Designing a Minibinder for an Acinetobacter SseB Domain Protein

The target is an SseB protein N-terminal domain-containing protein from Acinetobacter.

Target sequence: MSNPHLDALFQQAAENPENTPEFLKQLLLSDIYCLGLAQANGRIQFRMLQTEHGEQAIPFFLSSETIRADLGAGEPYMSMPARKLLEMTQGAILVLNPTSSYSKEFSADEIEFLLQAEFA

Starting binder sequence: MSKERIPLPLKVGNNSVYVIVEYDKEKDEWEPKLIFPFYKGPLKLRRSSSDDDEKAKLKIPEKYIAKIIGDELYIYDKNGNVVAKKKLNQ

Backbone model:
């Protein structure tokens, strides 16, 4: 089931920085969607994007509807807890909702900070 | 605890920027711990045919840099321009 609260919280944080903590708290409690396929050996092969500076970035989305609407109904994707994605991608760049009106790049330092943070 | 993390939500131009600074009570010192900017507009994402791969690149805005000088937080762009500052006595 998609989390409509999470999309709204993201927009609210992007519009007003006072809303950022609630977005991050709910993101870390939620499932998200990434482009990729589970392989037969149990590993996940993520689809990567390239930045204009040549860096590799892993896109993820707050809903599968965004993937279907923006990338096409046949685009392979999977859901997982957001915290698990962050754990699997330490040292990489993540890009949230790259096709939407608001987007957010997560640097390796931001990923590390989020994994250490306690949201009570 | 001797250290306290203090959120500083900022607007930098049109961008929402969430900053966390840390204050060490024993040393009376400040340190920036997180800059978390949001940027408007979609980044380009294209499912490629081979001929279009070079056109499908993401535009990621340049990152901000935080420094603390005295009791003030300074936010710089990549070119060294100050784009925001905030007094930390709050």
């Amino acid at each position: 089931m998609s989390n409509p609260h999470l999309d709204a919280l993201f927009q609210q944080a992007a519009e007003n920085p006072e809303n950022t903590p609630e977005f991050l708290k709910q993101l870390l409690l939620s499932d998200i969607y990434c482009l990729g396929l589970a392989q037969a050996n149990g590993r996940i092969q993520f689809r990567m994007l390239q930045t204009e500076h040549g860096e590799q970035a892993i896109p993820f989305f707050l809903s599968s509807e965004t993937i279907r609407a923006d990338l096409g109904a046949g685009e392979p994707y999977m859901s997982m807890p957001a915290r698990k994605l962050l754990e699997m991608t330490q040292g990489a760049i993540l890009v949230l909702n790259p096709t939407s009106s608001y987007s957010k790049e997560f640097s390796a330092d931001e990923i590390e900070f989020l994994l250490q943070a306690e949201f009570a | 605890m001797s250290k306290e993390r203090i959120p500083l939500p900022l607007k930098v131009g049109n961008n929402s920027v969430y900053v966390i600074v840390e204050y060490d009570k024993e040393k009376d010192e400040w340190e920036p711990k997180l800059i978390f900017p949001f940027y408007k507009g979609p980044l380009k994402l294209r499912r490629s045919s081979s001929d279009d791969d070079e056109k499908a690149k993401l535009k990621i805005p340049e990152k901000y840099i935080a420094k603390i000088i005295g009791d003030e937080l300074y936010i710089y762009d990549k070119n060294g321009n100050v784009v925001a500052k905030k007094k930390l006595n709050q």

All structures and binding outcomes here are computed predictions, with no measured affinities behind them.

1. The first candidate changes binder Val17 to Leu and Gly41 to Gln. Val17, in strand 2, only grazes target Pro17, while Gly41, in a loop, forms a backbone hydrogen bond with target Ser101. Predicted affinity is essentially unchanged, and the starting design remains the running best. Both contacts persist, probably because one is marginal and the other needs only main-chain atoms.

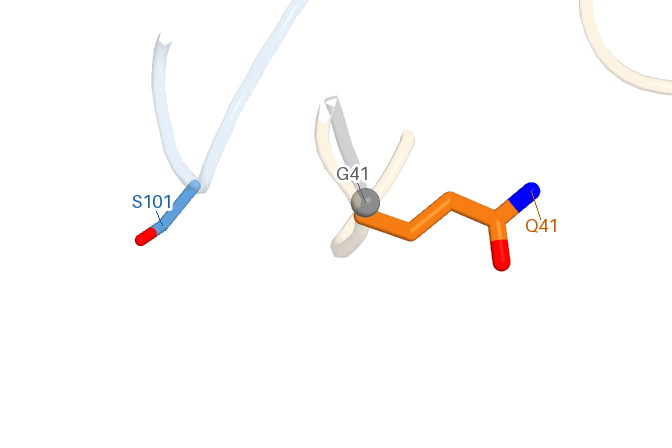
Gly41 to Gln beside target Ser101, with the old side chain in gray, the new one in orange and target residues in blue, as in all the close-ups. Dashes in these pictures mark polar contacts in a single prediction; the text counts only contacts that most of the models share.

2. Binder Tyr39, in strand 3, lies in faint contact with target Tyr102 and Ser103. With Tyr39 to Phe, the predicted effect is neutral, and the edit is not kept. Phe39 shows a backbone hydrogen bond with Ser103, and the missing hydroxyl appears to matter little.

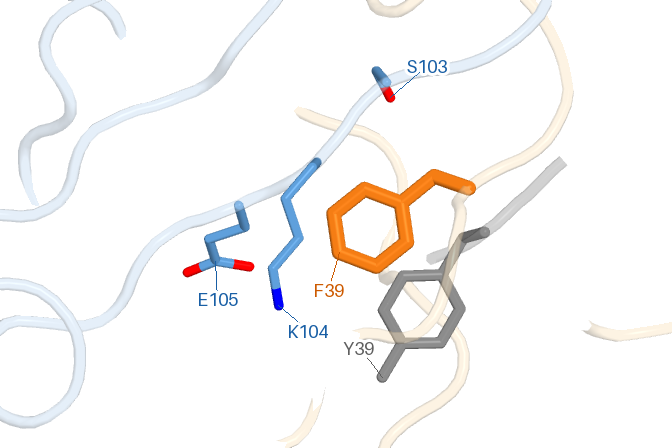
Tyr39 to Phe, with target Ser103, Lys104 and Glu105.

3. The edit Gly41 to Val returns to the loop residue whose backbone bonds to target Ser101. This candidate is expected to be a weaker binder and is dropped. Its placement on the target is uncertain. Since Gln was tolerated in candidate 1, the trouble may be valine's branching at the beta carbon, which restricts the backbone shapes a loop can adopt.

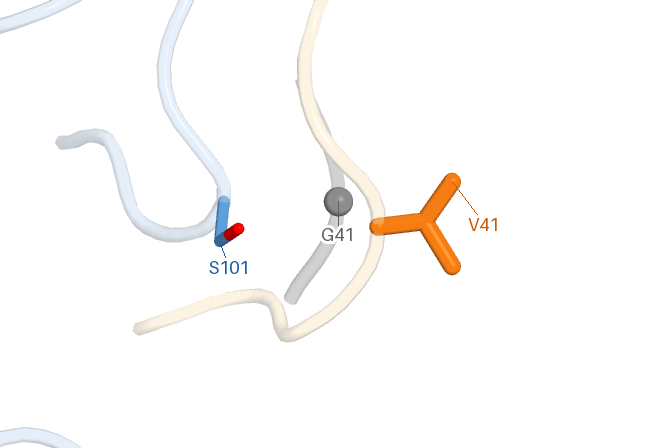
Gly41 to Val, with target Ser101.

4. Binder Tyr18, in strand 2, rests against Thr20 and Pro21 of a target helix. The edit is Tyr18 to Glu. Predicted affinity falls sharply, and no reliable bound arrangement emerges. A ring can cover proline and the threonine methyl group, whereas a carboxylate would probably give up water there with little in return.

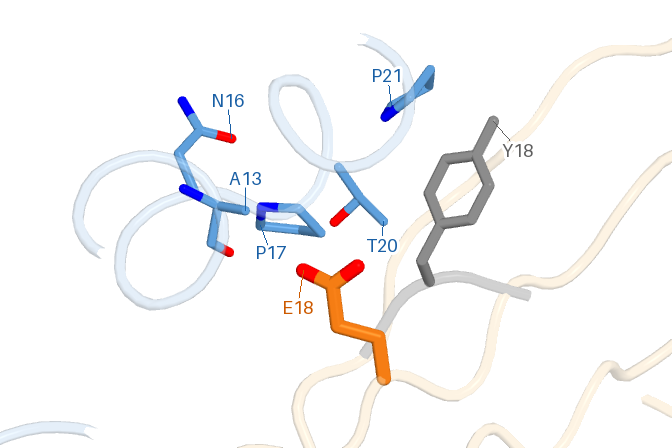
Tyr18 to Glu, overlaid on the earlier pose, with target Pro17, Thr20 and Pro21.

5. The edit Lys63 to Met alters a binder loop residue that just reaches target Glu105. It is predicted to impair binding, and the modelled complex becomes uncertain. Methionine has similar length but no charge, which suggests that lysine's attraction to this acidic neighborhood counts even without close contact.

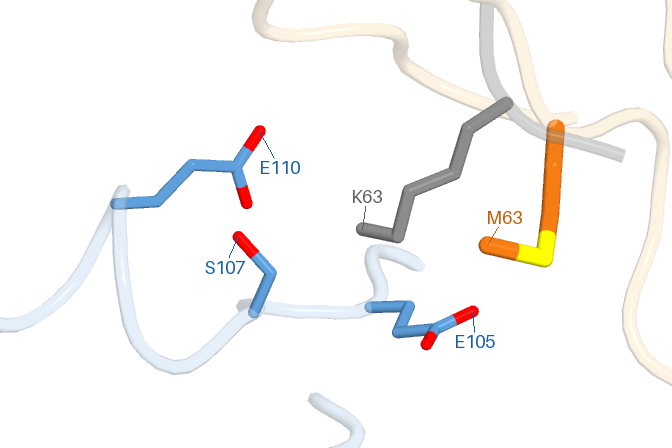
Lys63 to Met, with target Glu105, Ser107 and Glu110.

6. This candidate combines Pro37 to Val in strand 3 with Arg46 to Leu in strand 4. Binder Pro37 hydrogen-bonds through its backbone to target Lys104, and Arg46 has no lasting target contact. The predicted effect is positive, and both edits enter the running best. Val37 keeps the bond, while Leu46 settles against target Leu49, Leu71 and Thr99, and binder Leu45 loses its contact with Leu49. Valine generally suits strands better than proline, and leucine suits this nonpolar patch, but neither edit is tested alone, so the credit cannot be divided.

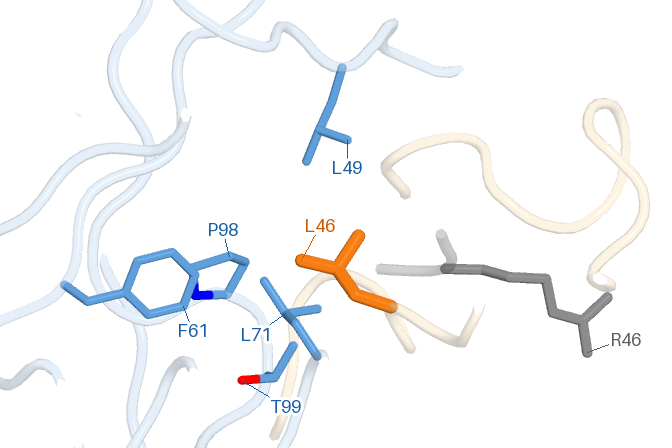
Arg46 to Leu, with target Leu49, Leu71 and Thr99.

7. Binder Ser16, in strand 2, hydrogen-bonds to the backbone of target Ala13 and sits against Ala14 and Pro17. The edit Ser16 to Val is expected to give a much weaker binder, and it is discarded. No dependable complex is modelled. Valine removes the hydroxyl and adds bulk close to the target backbone, and either change could be costly.

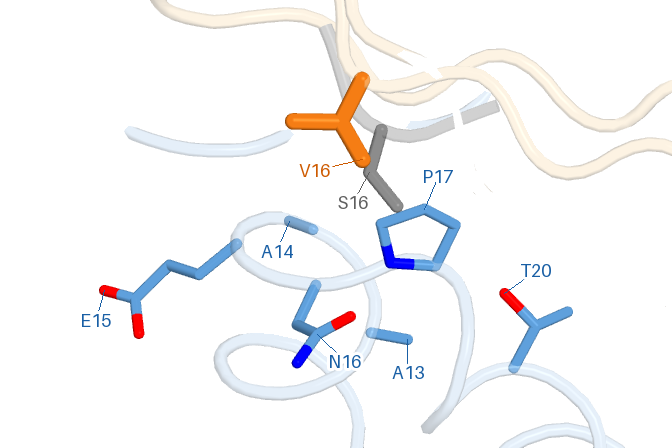
Ser16 to Val, with target Ala13, Ala14 and Pro17.

8. Two edits come together, Pro42 to Asn and Leu58 to Arg. Binder Pro42, in a loop, touches target Thr99. Leu58, in strand 5, nestles against target Leu49, Thr51 and Val95 and makes backbone hydrogen bonds with Gln50 and Glu52. Predicted affinity drops steeply, and the binder's position is unresolved. A charge on that nonpolar surface is a plausible cause, though losing the proline may contribute.

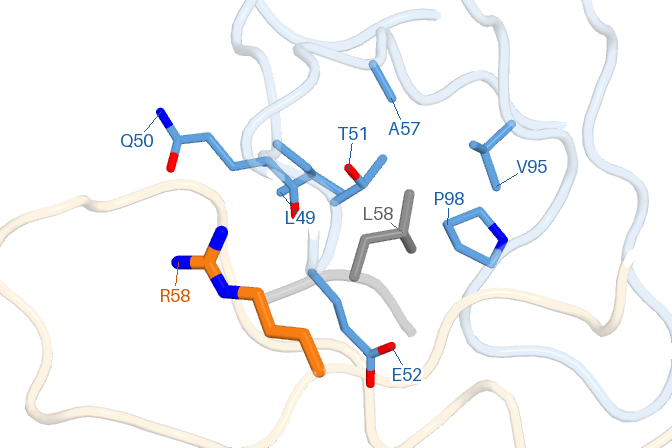
Leu58 to Arg, overlaid on the earlier pose, with target Leu49, Thr51 and Val95.

9. With Tyr18 to Trp, the binder presents a larger ring where tyrosine meets target Thr20 and Pro21. The predicted effect is strongly negative, with no trustworthy placement. Aromatic character alone seems insufficient. Taken with the Glu result, this suggests that the site depends on tyrosine's particular size and shape.

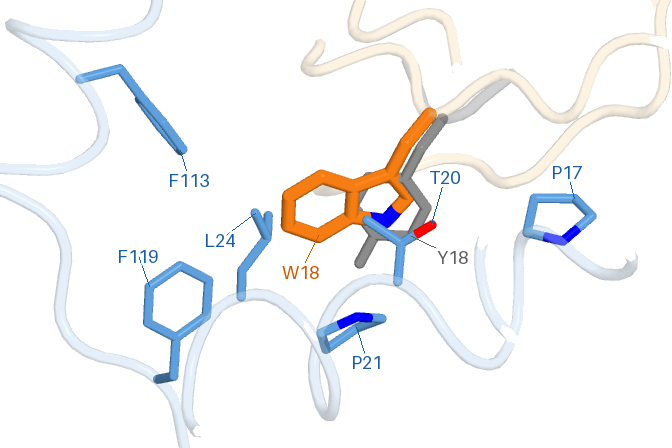
Tyr18 to Trp, with target Thr20, Pro21 and Leu24.

10. Leu58 to Glu is a single edit at the binder residue lying on target Leu49, Thr51 and Val95. It is predicted to impair binding severely, and the complex is poorly defined. Candidates with either charge here have now fared badly, so the likely need is a hydrophobic side chain, which may also steady the backbone bonds to Gln50 and Glu52.

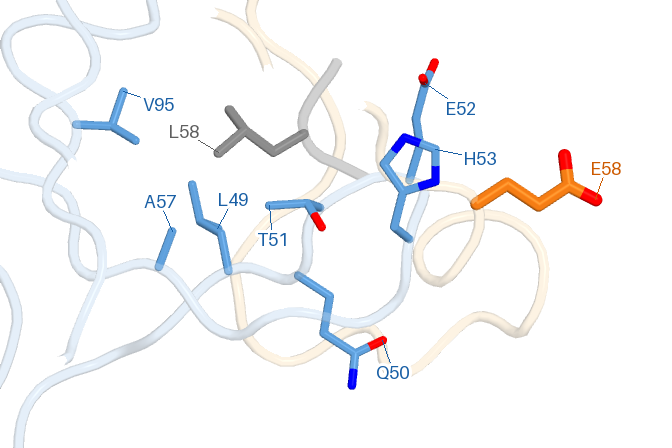
Leu58 to Glu, overlaid on the earlier pose, with target Leu49, Gln50, Glu52 and Val95.

11. The edit Lys63 to Ile replaces the binder lysine at the edge of target Glu105. This candidate is expected to be a far weaker binder, and its binding geometry is unclear. Like methionine, isoleucine removes the positive charge, and its short, branched shape may also suit the loop poorly.

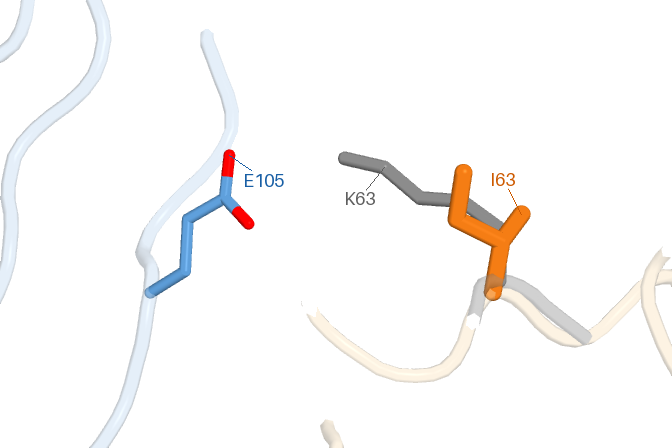
Lys63 to Ile, with target Glu105.

12. In the running best, binder Tyr39 forms a backbone hydrogen bond with target Ser103. With Tyr39 to Lys, predicted affinity falls, so tyrosine stays. Lys39 retains that bond, but the neighboring ones from binder Val37 to target Lys104 and from binder Gly41 to Ser103 disappear. Because Phe was tolerated, an aromatic residue may help hold this strand in shape.

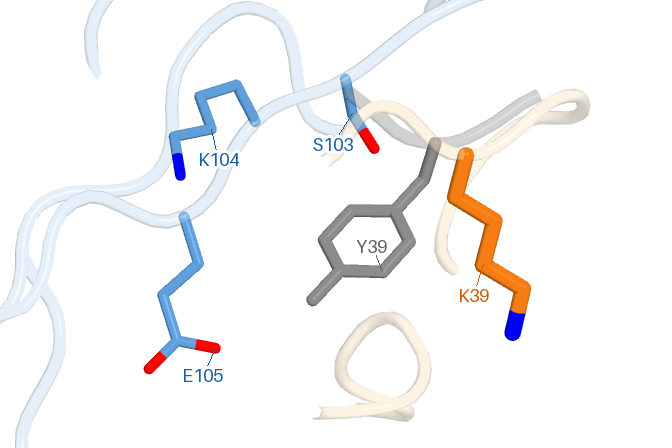
Tyr39 to Lys, with target Ser103, Lys104 and Glu105.

13. This candidate pairs Ser16 to Ile with Ile20 to Phe, both in binder strand 2. Ser16 bonds to the backbone of target Ala13, and Ile20 only brushes target Phe113. A large loss of affinity is predicted, and no convincing complex results. The earlier Val result makes position 16 the likelier cause, but the effect of Phe20 cannot be separated.

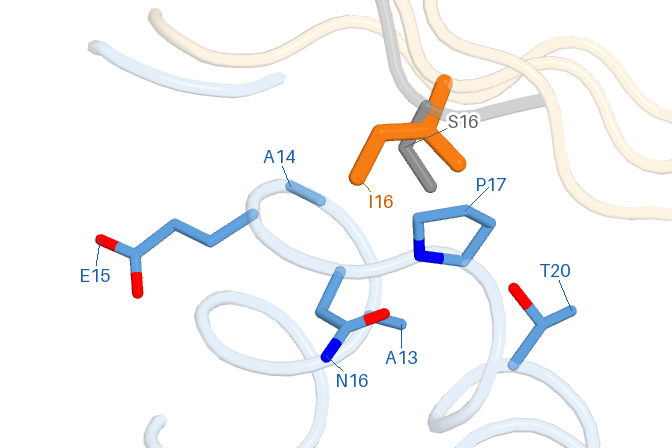
Ser16 to Ile, overlaid on the earlier pose, with target Ala13, Ala14 and Pro17.

14. The edits are Arg5 to Leu and Pro42 to Gly. Binder Arg5, in strand 1, skims target Phe113, and Pro42 leans on target Thr99. The predicted effect is negative, and neither is kept. Leu5 stays peripheral and Gly42 gains a backbone bond with target Ser101, but binder Gly41 loses its bond to Ser103, and binder Leu46 leaves Leu49 and Leu71. A more flexible loop could explain this, although the two edits are not tested apart.

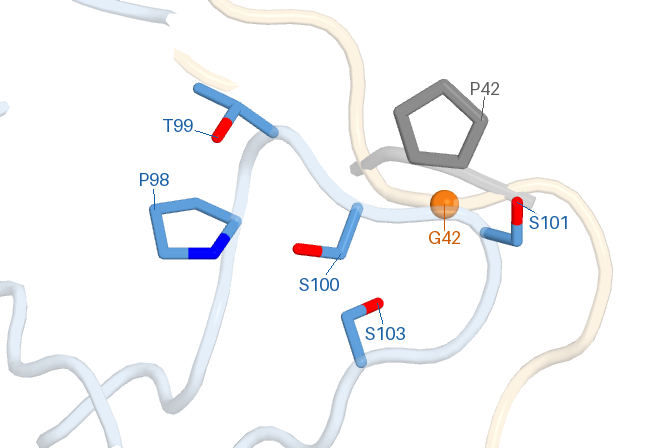
Pro42 to Gly, with target Thr99, Ser101 and Ser103.

15. Lys63 to Arg changes the charged group on the binder residue that barely reaches target Glu105. Predicted affinity rises, and this candidate becomes the running best. Arg63 forms salt bridges with both Glu55 and Glu105 of the target. Its longer reach and broad guanidinium group probably let it engage two carboxylates, consistent with the losses predicted for uncharged Met and Ile.

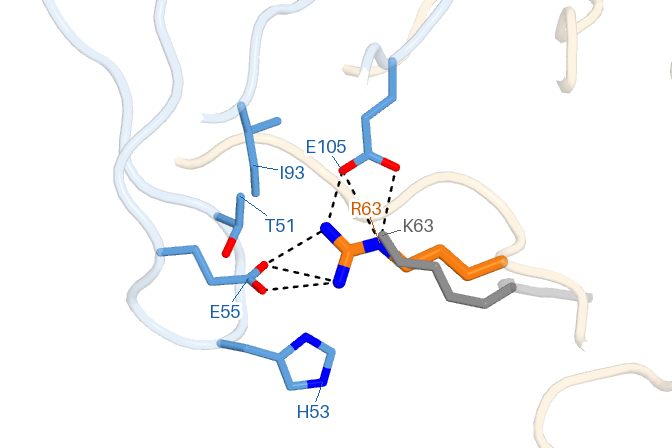
Lys63 to Arg, with target Glu55 and Glu105.

16. Ser16 to Thr adds a methyl group to the binder residue that bonds to target Ala13 and touches Ala14 and Pro17. The edit is predicted to impair binding and is set aside. Thr16 bonds to the backbones of both Ala13 and Ala14 and also touches Glu15, so its local contacts do not explain the loss. The milder penalty than with Val suggests that the hydroxyl helps while the extra bulk hurts.

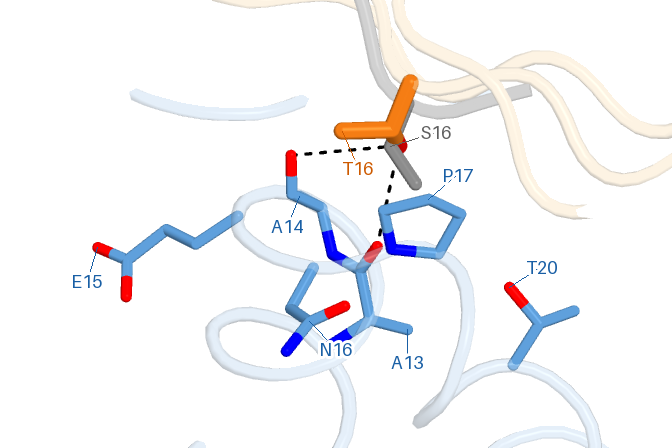
Ser16 to Thr, with target Ala13, Ala14, Glu15 and Pro17.

17. Binder Leu34, in strand 3, lies against Asp109, Glu110 and Phe113 of a target helix. With Leu34 to Ile, the candidate is expected to be a much stronger binder, and it becomes the running best. Ile34 touches the same three residues, and nearby binder Phe36 picks up target Thr20. These small shifts hardly account for so large a gain. Isoleucine's preference for strands may help set the shape of this segment.

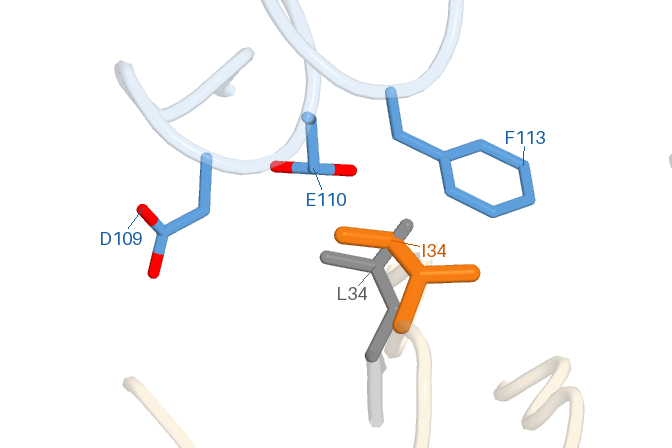
Leu34 to Ile, with target Asp109, Glu110 and Phe113.

18. The edit Ser16 to Trp puts a large ring where binder serine meets target Ala13, Ala14 and Pro17. The predicted effect is strongly negative, and the binder finds no well-defined placement. Every larger residue tried here has fared worse, which points to a tight space suited to a small hydrogen-bond donor.

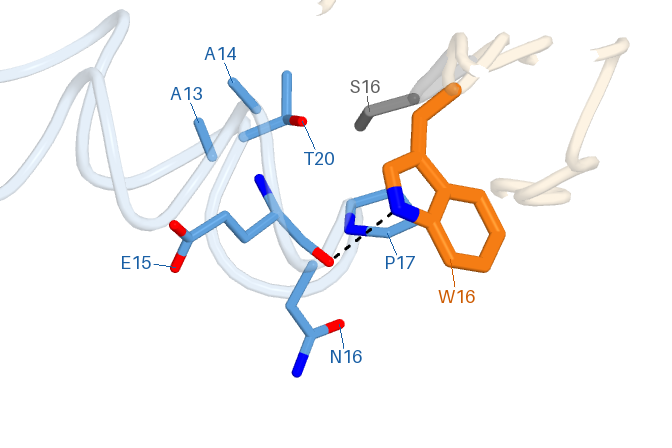
Ser16 to Trp, with target Ala13, Ala14 and Pro17.

19. This candidate combines Val17 to Asn with Tyr18 to Glu. Binder Val17 grazes target Pro17, and Tyr18 covers target Thr20 and Pro21. Predicted affinity falls a long way, leaving the bound arrangement uncertain and the running best unchanged. Glu18 alone gave a large loss in candidate 4, so it is probably sufficient here, and little can be learned about Asn17.

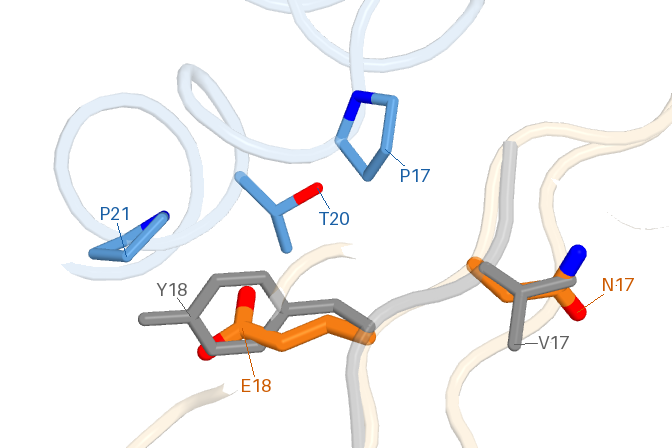
Val17 to Asn and Tyr18 to Glu, with target Pro17, Thr20 and Pro21.

The overall best is candidate 17, which carries Leu34 to Ile, Pro37 to Val, Arg46 to Leu and Lys63 to Arg. It is expected to be a much stronger binder than the starting design, and its interface is modelled with confidence.

Final binder sequence: MSKERIPLPLKVGNNSVYVIVEYDKEKDEWEPKIIFVFYKGPLKLLRSSSDDDEKAKLKIPERYIAKIIGDELYIYDKNGNVVAKKKLNQ

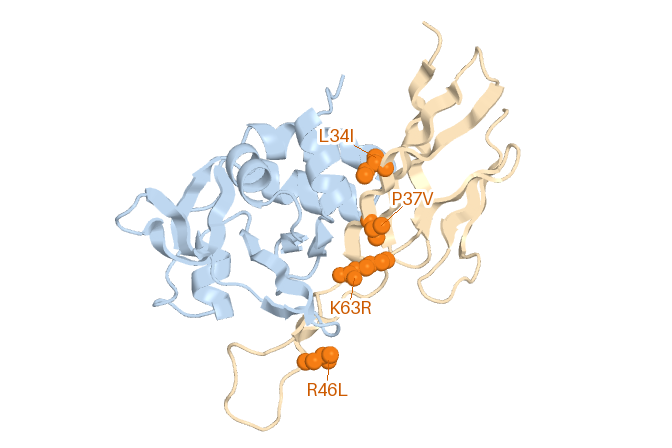
The whole final complex, with the target in pale blue, the binder in pale orange and the side chains that differ from the start as orange spheres.

The predictions favor a binder that combines backbone hydrogen bonds with closely fitted side chains. Binder residues 37 to 43 bond to target Lys104, Ser103, Ser101 and Pro98, and Leu58 bonds to Gln50 and Glu52. Binder Phe36 and Phe38, never edited, lie across a largely nonpolar surface that includes target Phe10, Phe23, Leu24, Phe113 and Leu114. Val37 and Leu46 are favored as a pair, although Leu46 is not among the final model's main contacts.

Among the other binder side chains, the predictions favor a small hydroxyl-bearing Ser at 16 against target Ala13, Tyr at 18 over Thr20 and Pro21, and Ile at 34 beside Phe113. They also favor an aromatic residue at 39, hydrophobic Leu at 58 on Leu49 and Val95, and Arg at 63 between Glu55 and Glu105. They disfavor extra bulk at 16, Glu or Trp at 18, Lys at 39, Val at 41, charge at 58 and nonpolar residues at 63. Replacing Pro42 also looks risky, though it was only tried alongside other edits.